The target was a viral protein annotated as containing a PD-(D/E)XK endonuclease-like domain. Its site combined a short stretch of helix with strands and their adjoining loops, offering exposed backbone, aromatic rings and charges of both signs. The binder was a nanobody (VHH) of 125 residues. All structures and binding outcomes here were predicted by computation, and none came from an assay.

Target sequence: MGLMSDPAIEAVERSLPYEYEADEVMADVAVRVAREVLKPIRELHQPGYGYKLPRTESSRPESFCKHCEVKWPCATAKLIYSAEELER

Starting nanobody: DVQLVESGGGLVQPGGSLRLSCAASGRTSSIRTMGWFRQAPGKEREFVVAIGRQGWIKDAVSLEGRFTISRDNAKNTVYLQINSLRPEDTAVYYCASSTNVPGGDWSEEGYFDYWGQGTLVTVSS

Computed backbone of the complex, before any changes:
Amino acid sequence: MGLMSDPAIEAVERSLPYEYEADEVMADVAVRVAREVLKPIRELHQPGYGYKLPRTESSRPESFCKHCEVKWPCATAKLIYSAEELER
Amino acid sequence: DVQLVESGGGLVQPGGSLRLSCAASGRTSSIRTMGWFRQAPGKEREFVVAIGRQGWIKDAVSLEGRFTISRDNAKNTVYLQINSLRPEDTAVYYCASSTNVPGGDWSEEGYFDYWGQGTLVTVSS
């Protein structure tokens, strides 16, 4: 597990019966489908760069979720982006 | 549907200030981001500033912070304070609103669903 923190791959792994092993082609298709499902949600929850009011001379721009309007990453982003994507 | 009506435009001298208002009506509960764009004669419409429901602001870096937005959610109104006006600020100022288009950038016209008819700001020489 350790090196795989991709939500689409994890979703495929959770969907498989205990001890079931999909062949390579079926696993690839399943991951692609999971990514297509996540795509519109990832497009909604994306980082923006801006200021939170009140703005002062010491204010610096920050990353925030454009949909949730909280500091990036939002709770949803933590579920649908990989750990590597959120660290970058 | 949402309707947006701008007001507060007029003639000012260089160095002066104006406060523009944009009142929203209709299905205002669906509005998330509101913003201001402007279009000078002979030029394309350009982004000025936008504000979210929770007070996050994105502004155009080229405007050097001279444009301050505020929002009164109870009145469904946004305001644009324009300070230190210059002749190049002469333009029609448009209010815009969005209900969260996926993948959108707050500085892009395509992010916004509804637009006002504009209010003219003229900075005399």

Residues were numbered sequentially along each chain, without an antibody numbering scheme. In the starting model, the binder's CDR2 lay along the target's Y51 to L53 and against E69, with binder D59 forming a salt bridge to target R55. CDR1 reached the target's H67, and CDR3 met its E43, F64 and K66. Each trial made replacements in the best design so far, called the parent sequence.

Trial 1 made W56T/D105N in the binder. W56, in CDR2, had rested against the target's G50, Y51, K52, E62, F64, E69 and K71 and hydrogen-bonded to the E69 backbone, while D105, in CDR3, had grazed target K66. With these replacements, affinity was predicted to decrease. No reliable pose emerged. Threonine probably could not cover the surface spanned by an indole ring, though D105N may have contributed.

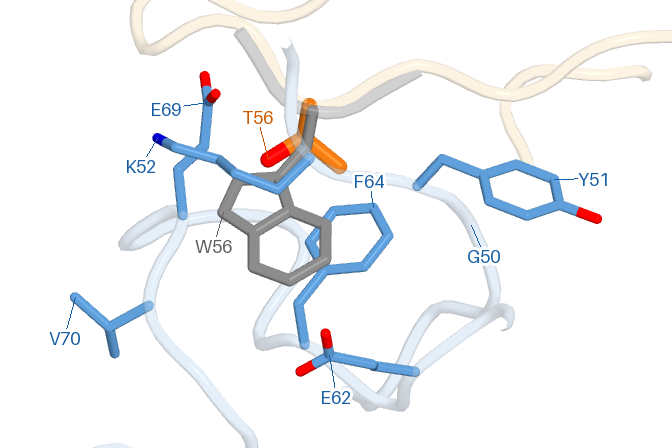
W56T is laid onto the earlier design's pose, with the old side chain gray, the new one orange, and target residues including Y51, F64 and E69 blue. Dashes in these pictures mark polar contacts in a single prediction; the text counts only contacts that most of the models share.

Trial 2 made W106L in CDR3, where the tryptophan had leaned on the target's F64. What this did to the binder was lower its predicted affinity. The variant could not be placed with confidence, but leucine's smaller surface was plausibly a poorer partner for the phenyl ring.

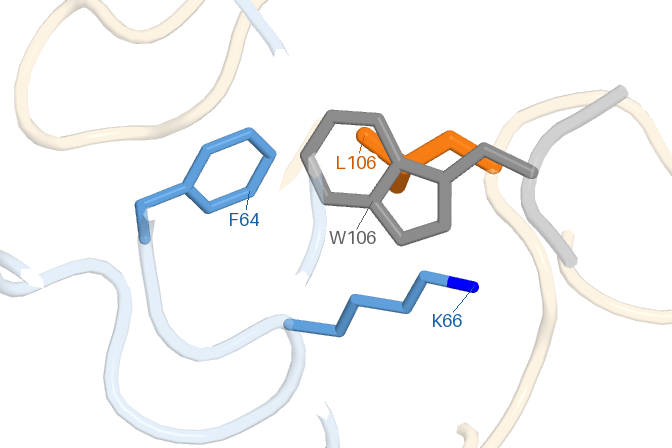
W106L is shown beside target F64 and K66.

Trial 3 made Q54R/G55D in CDR2. Q54 had hydrogen-bonded through its backbone to the target's K52 and E69 and lain against E69, while G55 had shared a backbone hydrogen bond with target L53. Introducing the pair raised predicted binding, and the variant became the parent sequence. Those contacts persisted, R54 added a hydrogen bond to the target's C68 backbone, and D55 settled against L53. Elsewhere, binder R32 gained a hydrogen bond to target H67, and binder P102 lost its packing against target E43. The larger side chains may have extended an existing fit, although neither was tested alone.

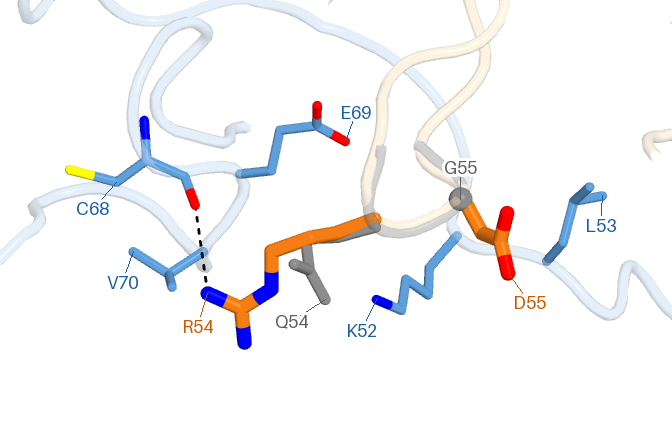
Q54R/G55D is shown with target K52, L53, C68 and E69.

Trial 4 made G52Q/D105T. G52, in CDR2, had only brushed the target's E69, as D105 had its K66. Predicted affinity afterward stood far below that of the parent sequence, and no dependable pose was found. Glycine takes little room and permits unusual backbone angles, so glutamine may have disturbed the loop, but the effect of D105T could not be separated.

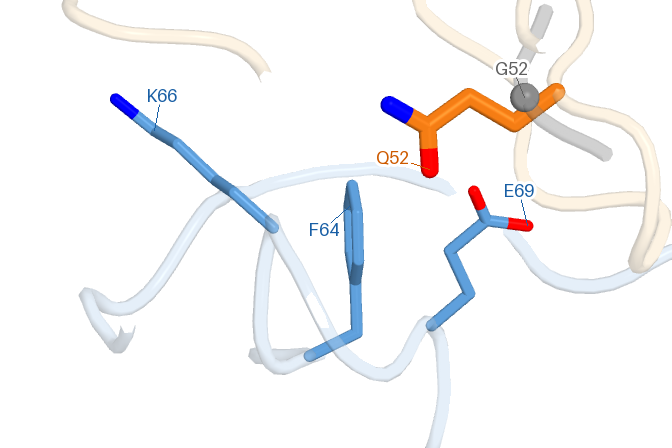
G52Q is shown near target F64, K66 and E69.

Trial 5 made R32M/G103P. R32, in CDR1, had hydrogen-bonded to the backbone and side chain of target H67, and G103, in CDR3, had lightly touched target E43 and L44. With this pair, affinity was expected to stay about the same, and the parent sequence was kept. M32 only skimmed H67 and E69 on the target, while P103 pressed against E43. The new packing may have offset the lost hydrogen bonds, or neither mattered much.

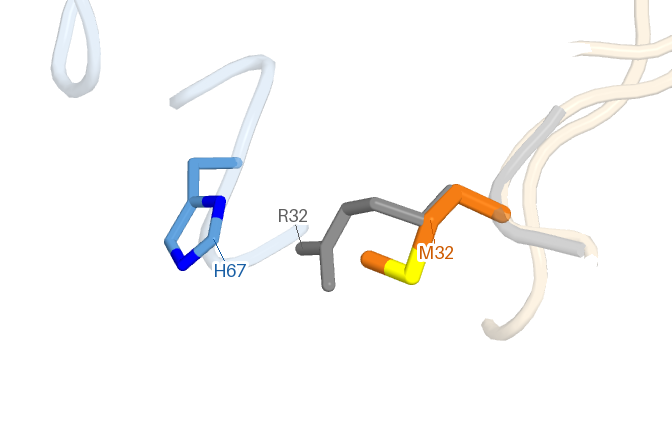
R32M is shown beside target H67.

Trial 6 made G52Q/R53K in CDR2. G52 had been in faint contact with target E69, to which the R53 backbone had hydrogen-bonded. The effect on the binder was a large drop in predicted affinity, with no trustworthy pose. Lysine preserved the charge at 53, and a backbone bond needs no particular side chain, so suspicion again fell on G52Q, without proof.

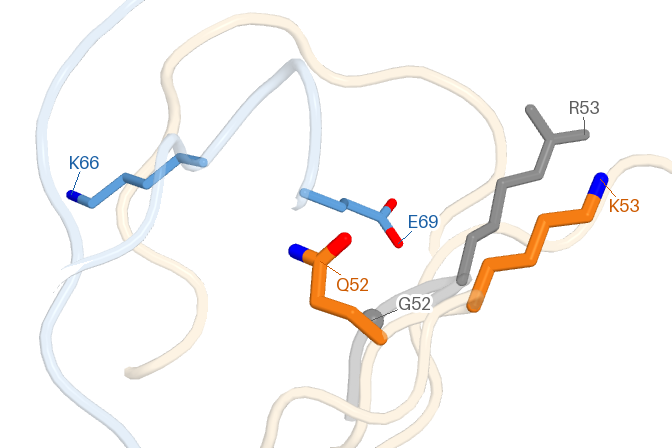
G52Q/R53K is shown with target K66 and E69.

Trial 7 made I51S/G52P in CDR2, where I51 had grazed target L53 and G52 target E69. Introducing these replacements sharply lowered computed binding and left the pose uncertain. Such slight contacts did not explain the loss. Proline may have constrained the backbone unfavorably, or serine may have removed hydrophobic support from the loop.

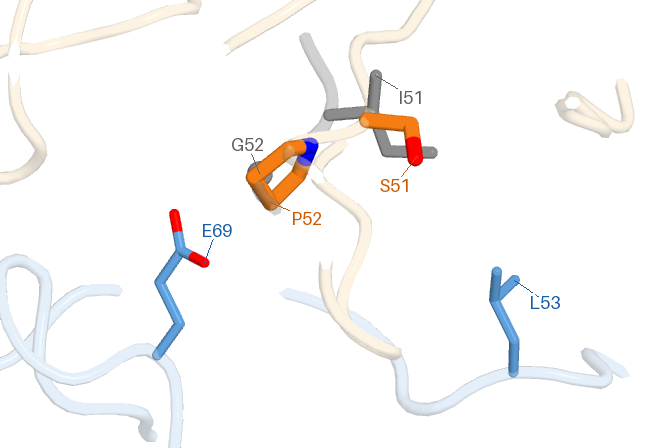
I51S/G52P is shown with target L53 and E69.

Trial 8 made K58A/V101T. K58, in CDR2, had just reached target Y49, and V101, in CDR3, had brushed target L44 and H67. Modelled affinity stood about level with that of the parent sequence, which was retained. A58 lightly touched target Y49 and G50, T101 made no lasting contact, and binder R54 lost its backbone bond to target K52. Neither original side chain seemed to contribute much.

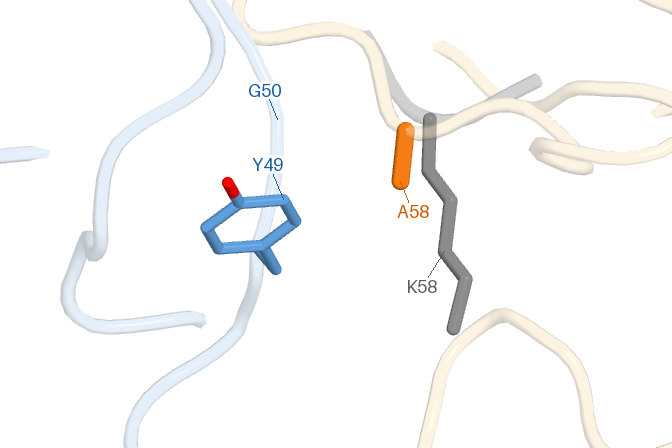
K58A is shown near target Y49 and G50.

Trial 9 made W56V, replacing the ring that had spanned the target from G50 and Y51 to F64 and K71 and bonded to its E69 backbone. With valine there, affinity was predicted to fall, and no convincing pose was obtained. This single replacement tied the loss to position 56, probably because a small branched side chain supplied neither the indole's breadth nor its hydrogen bond donor.

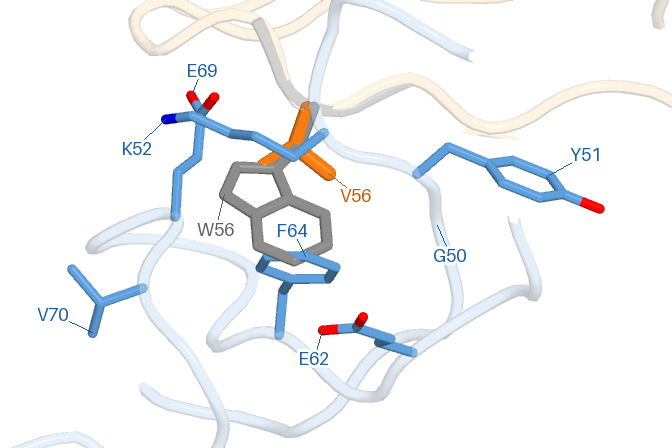
W56V is shown among target residues including Y51, K52, F64 and E69.

Trial 10 made R54F/W106I. R54 had hydrogen-bonded to the target's K52, C68 and E69, and W106 had lain against its F64 and E69. What the pair did was greatly reduce predicted affinity, leaving the binder without a reliable placement. Phenylalanine could not donate arginine's bond to the C68 backbone, and isoleucine lacked an aromatic face, so both losses may have counted.

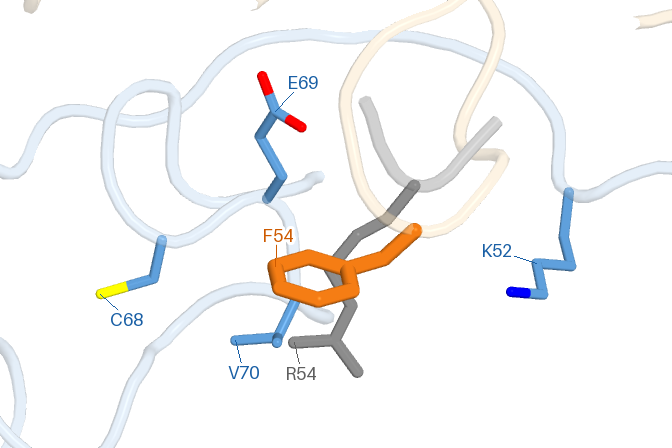
R54F is shown with target K52, C68, E69 and V70.

Trial 11 made R53F/W56F. R53 had bonded to target E69 through its own backbone, and W56 had covered the patch around target Y51 and F64. Introducing the phenylalanines lowered predicted binding. F53 kept the backbone bond and rested on target C68 and E69. F56 held much of the patch but lost G50, K71 and the bond to the E69 backbone, and binder R32 lost a hydrogen bond to target H67. An aromatic ring alone seemed insufficient at 56, although R53F could have shared the cost.

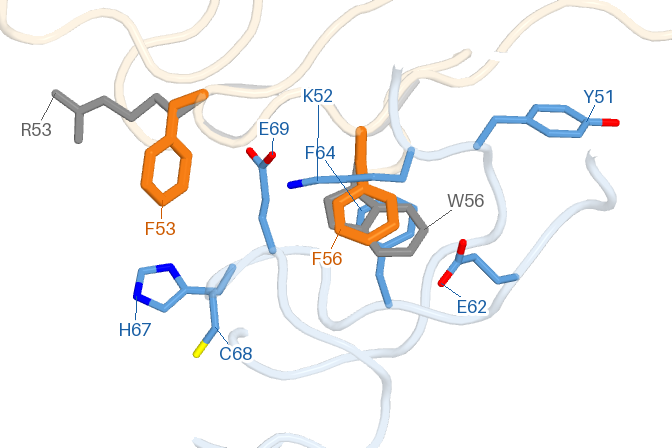
R53F/W56F is shown with target residues including Y51, F64, C68 and E69.

Trial 12 made G52K/D55E. G52 had skimmed target E69, while D55 had both packed against target L53 and paired with its backbone. Predicted affinity afterward stood below that of the parent sequence. E55 preserved the L53 contacts, and the new lysine lay against target F64 and E69. Binder R32 traded a hydrogen bond to target H67 for a salt bridge with E69, and binder W56 lost its packing against target K71. A long side chain could thus fit at 52, but perhaps only by unsettling its neighbors.

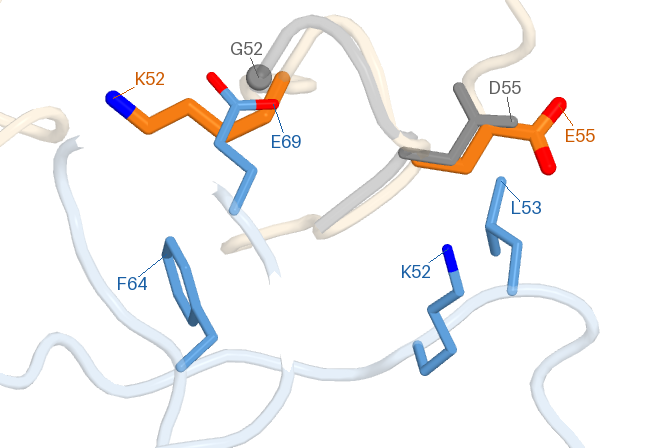
G52K/D55E is shown with target K52, L53, F64 and E69.

Trial 13 made K58V, at the lysine that had made only glancing contact with target Y49. With this replacement, affinity was predicted to increase, and the variant became the parent sequence. V58 packed against target F64, although binder I57 lost packing against target Y51. Since alanine here had brought no gain alongside V101T, the benefit probably came from valine's hydrophobic contact more than from removal of the charge.

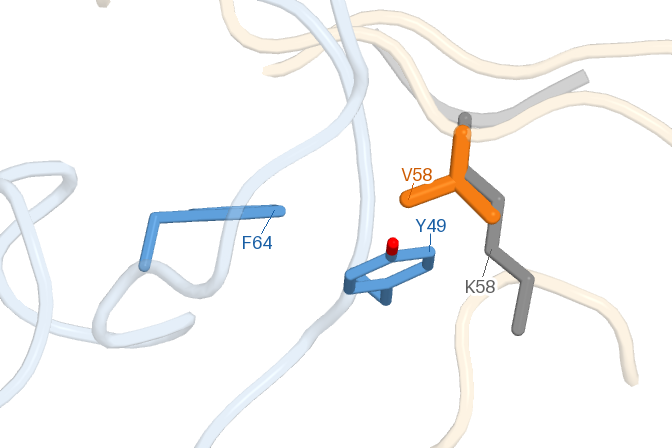
K58V is shown with target Y49 and F64.

Trial 14 made P102S/F112Y in CDR3. P102 had rested on target L44, and F112 had made no consistent contact. The pair left the binder's predicted affinity essentially unchanged and was not carried forward. S102 only brushed target E43 and L44, and Y112 stayed off the interface, suggesting that proline's packing was dispensable.

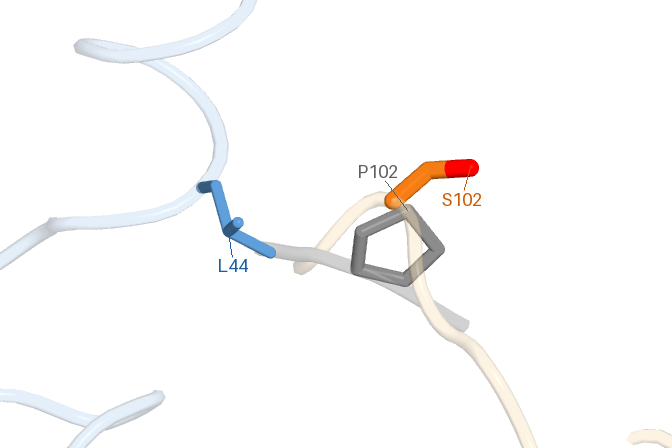
P102S is shown beside target L44.

Trial 15 made I57F in CDR2. I57 had paired its backbone with that of target Y51 and leaned on target L53. Introducing phenylalanine left predicted binding about the same, so the parent sequence remained. F57 kept the backbone bond and spread over target Y51, L53 and R55. Binder I51 also gained packing against L53, and binder W56 a backbone bond to target E69. The added contacts brought no clear benefit, perhaps because backbone pairing was this position's main contribution.

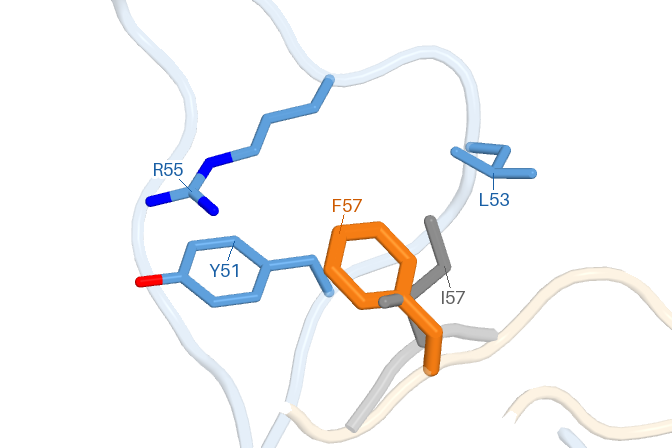
I57F is shown with target Y51, L53 and R55.

Trial 16 made W56L/I57R. W56 had covered the target's patch around F64, and I57 had held its Y51 backbone and touched L53. Computed affinity afterward stood far below that of the parent sequence. The pose shifted, with L56 packing against only K52, F64 and E69 of the target. R57 now paired with the L53 backbone, and binder D59 took over the pairing with Y51. Binder R32 and R54 lost hydrogen bonds, while R54 and D55 formed new ones. CDR2 appeared to have slipped in register, possibly for lack of its tryptophan anchor, though arginine may also have played a part.

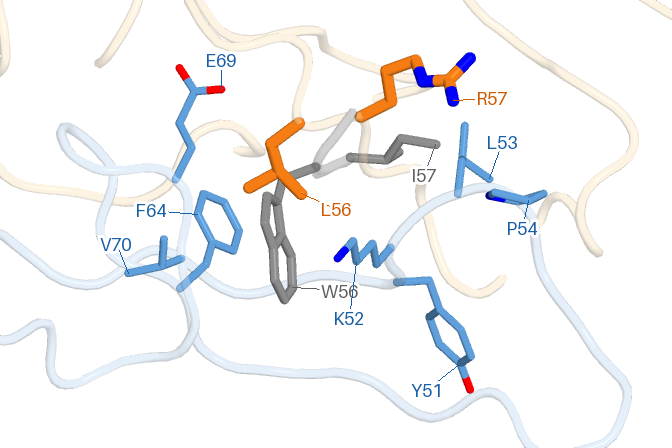
W56L/I57R is shown with target residues including Y51, L53, F64 and E69.

Trial 17 made R32D/G103L. R32 had bonded to the backbone of target H67, and G103 had lightly touched target E43, L44, Q46 and K66. With these replacements, affinity was expected to stay roughly level, and the parent sequence was kept. D32 sat near the like-charged target E69, while L103 nestled against E43 and L44. Binder V101 gained packing against H67, and binder D105 a salt bridge to K66. These gains may have balanced the repulsion.

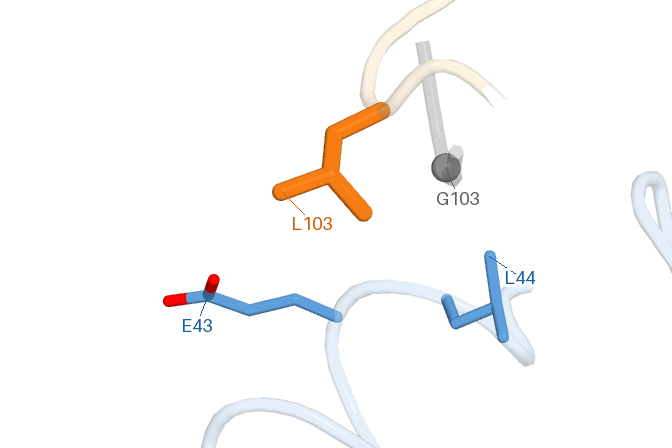
G103L is shown beside target E43 and L44.

Trial 18 made P102S/G104N in CDR3. P102 had lain against target L44, and the G104 backbone had hydrogen-bonded to target K66. What the pair did was raise predicted affinity, making this variant the parent sequence. S102 and N104 only grazed those partners, but binder G103 gained a backbone bond to K66, and binder D105 a salt bridge to it. The benefit probably arose indirectly, through the loop's shape. P102S had changed little alongside F112Y, which hinted at G104N or the combination, but G104N was never tested alone.

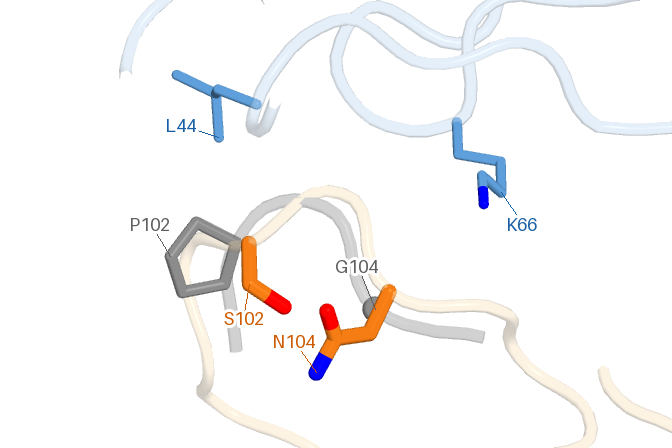
P102S/G104N is shown with target L44 and K66.

The best design overall therefore carried Q54R/G55D/K58V/P102S/G104N. Its predicted binding was far better than that of the starting nanobody, and its interface was modelled with moderate confidence.

Final sequence: DVQLVESGGGLVQPGGSLRLSCAASGRTSSIRTMGWFRQAPGKEREFVVAIGRRDWIVDAVSLEGRFTISRDNAKNTVYLQINSLRPEDTAVYYCASSTNVSGNDWSEEGYFDYWGQGTLVTVSS

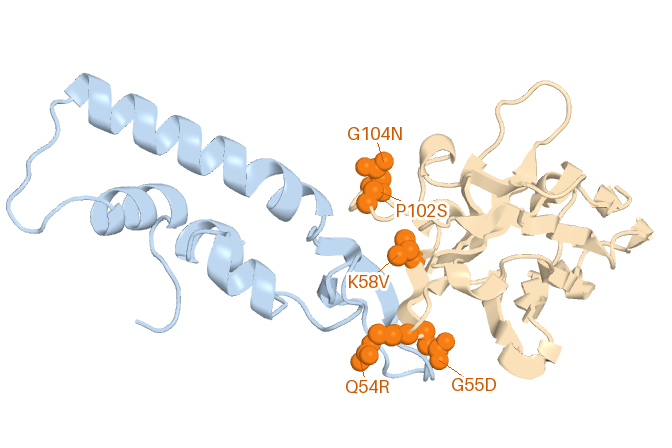
The whole final complex is shown with the target pale blue, the binder pale orange, and side chains that differ from the start as orange spheres.

Taken together, the predictions favored a binder whose CDR2 backbone, at 55 and 57, paired with the target's L53 and Y51, with tryptophan at 56 supplying a broad ring and a hydrogen bond to the target's E69 backbone. They favored hydrophobic company for target F64, from W56, W106 and valine at 58. Around this core they preferred arginine at 54 together with aspartate at 55, despite the arginine's closeness to target K52. The favored design also kept aspartates at 59 and 105 opposite target R55 and K66, with serine at 102 and asparagine at 104 in the CDR3 loop. Binder positions 32 and 103 tolerated paired changes, and 57 accepted phenylalanine. The changes to avoid were smaller side chains at 56 or 106 and probably any replacement of glycine at 52, which fared worse in every prediction, though always alongside another replacement.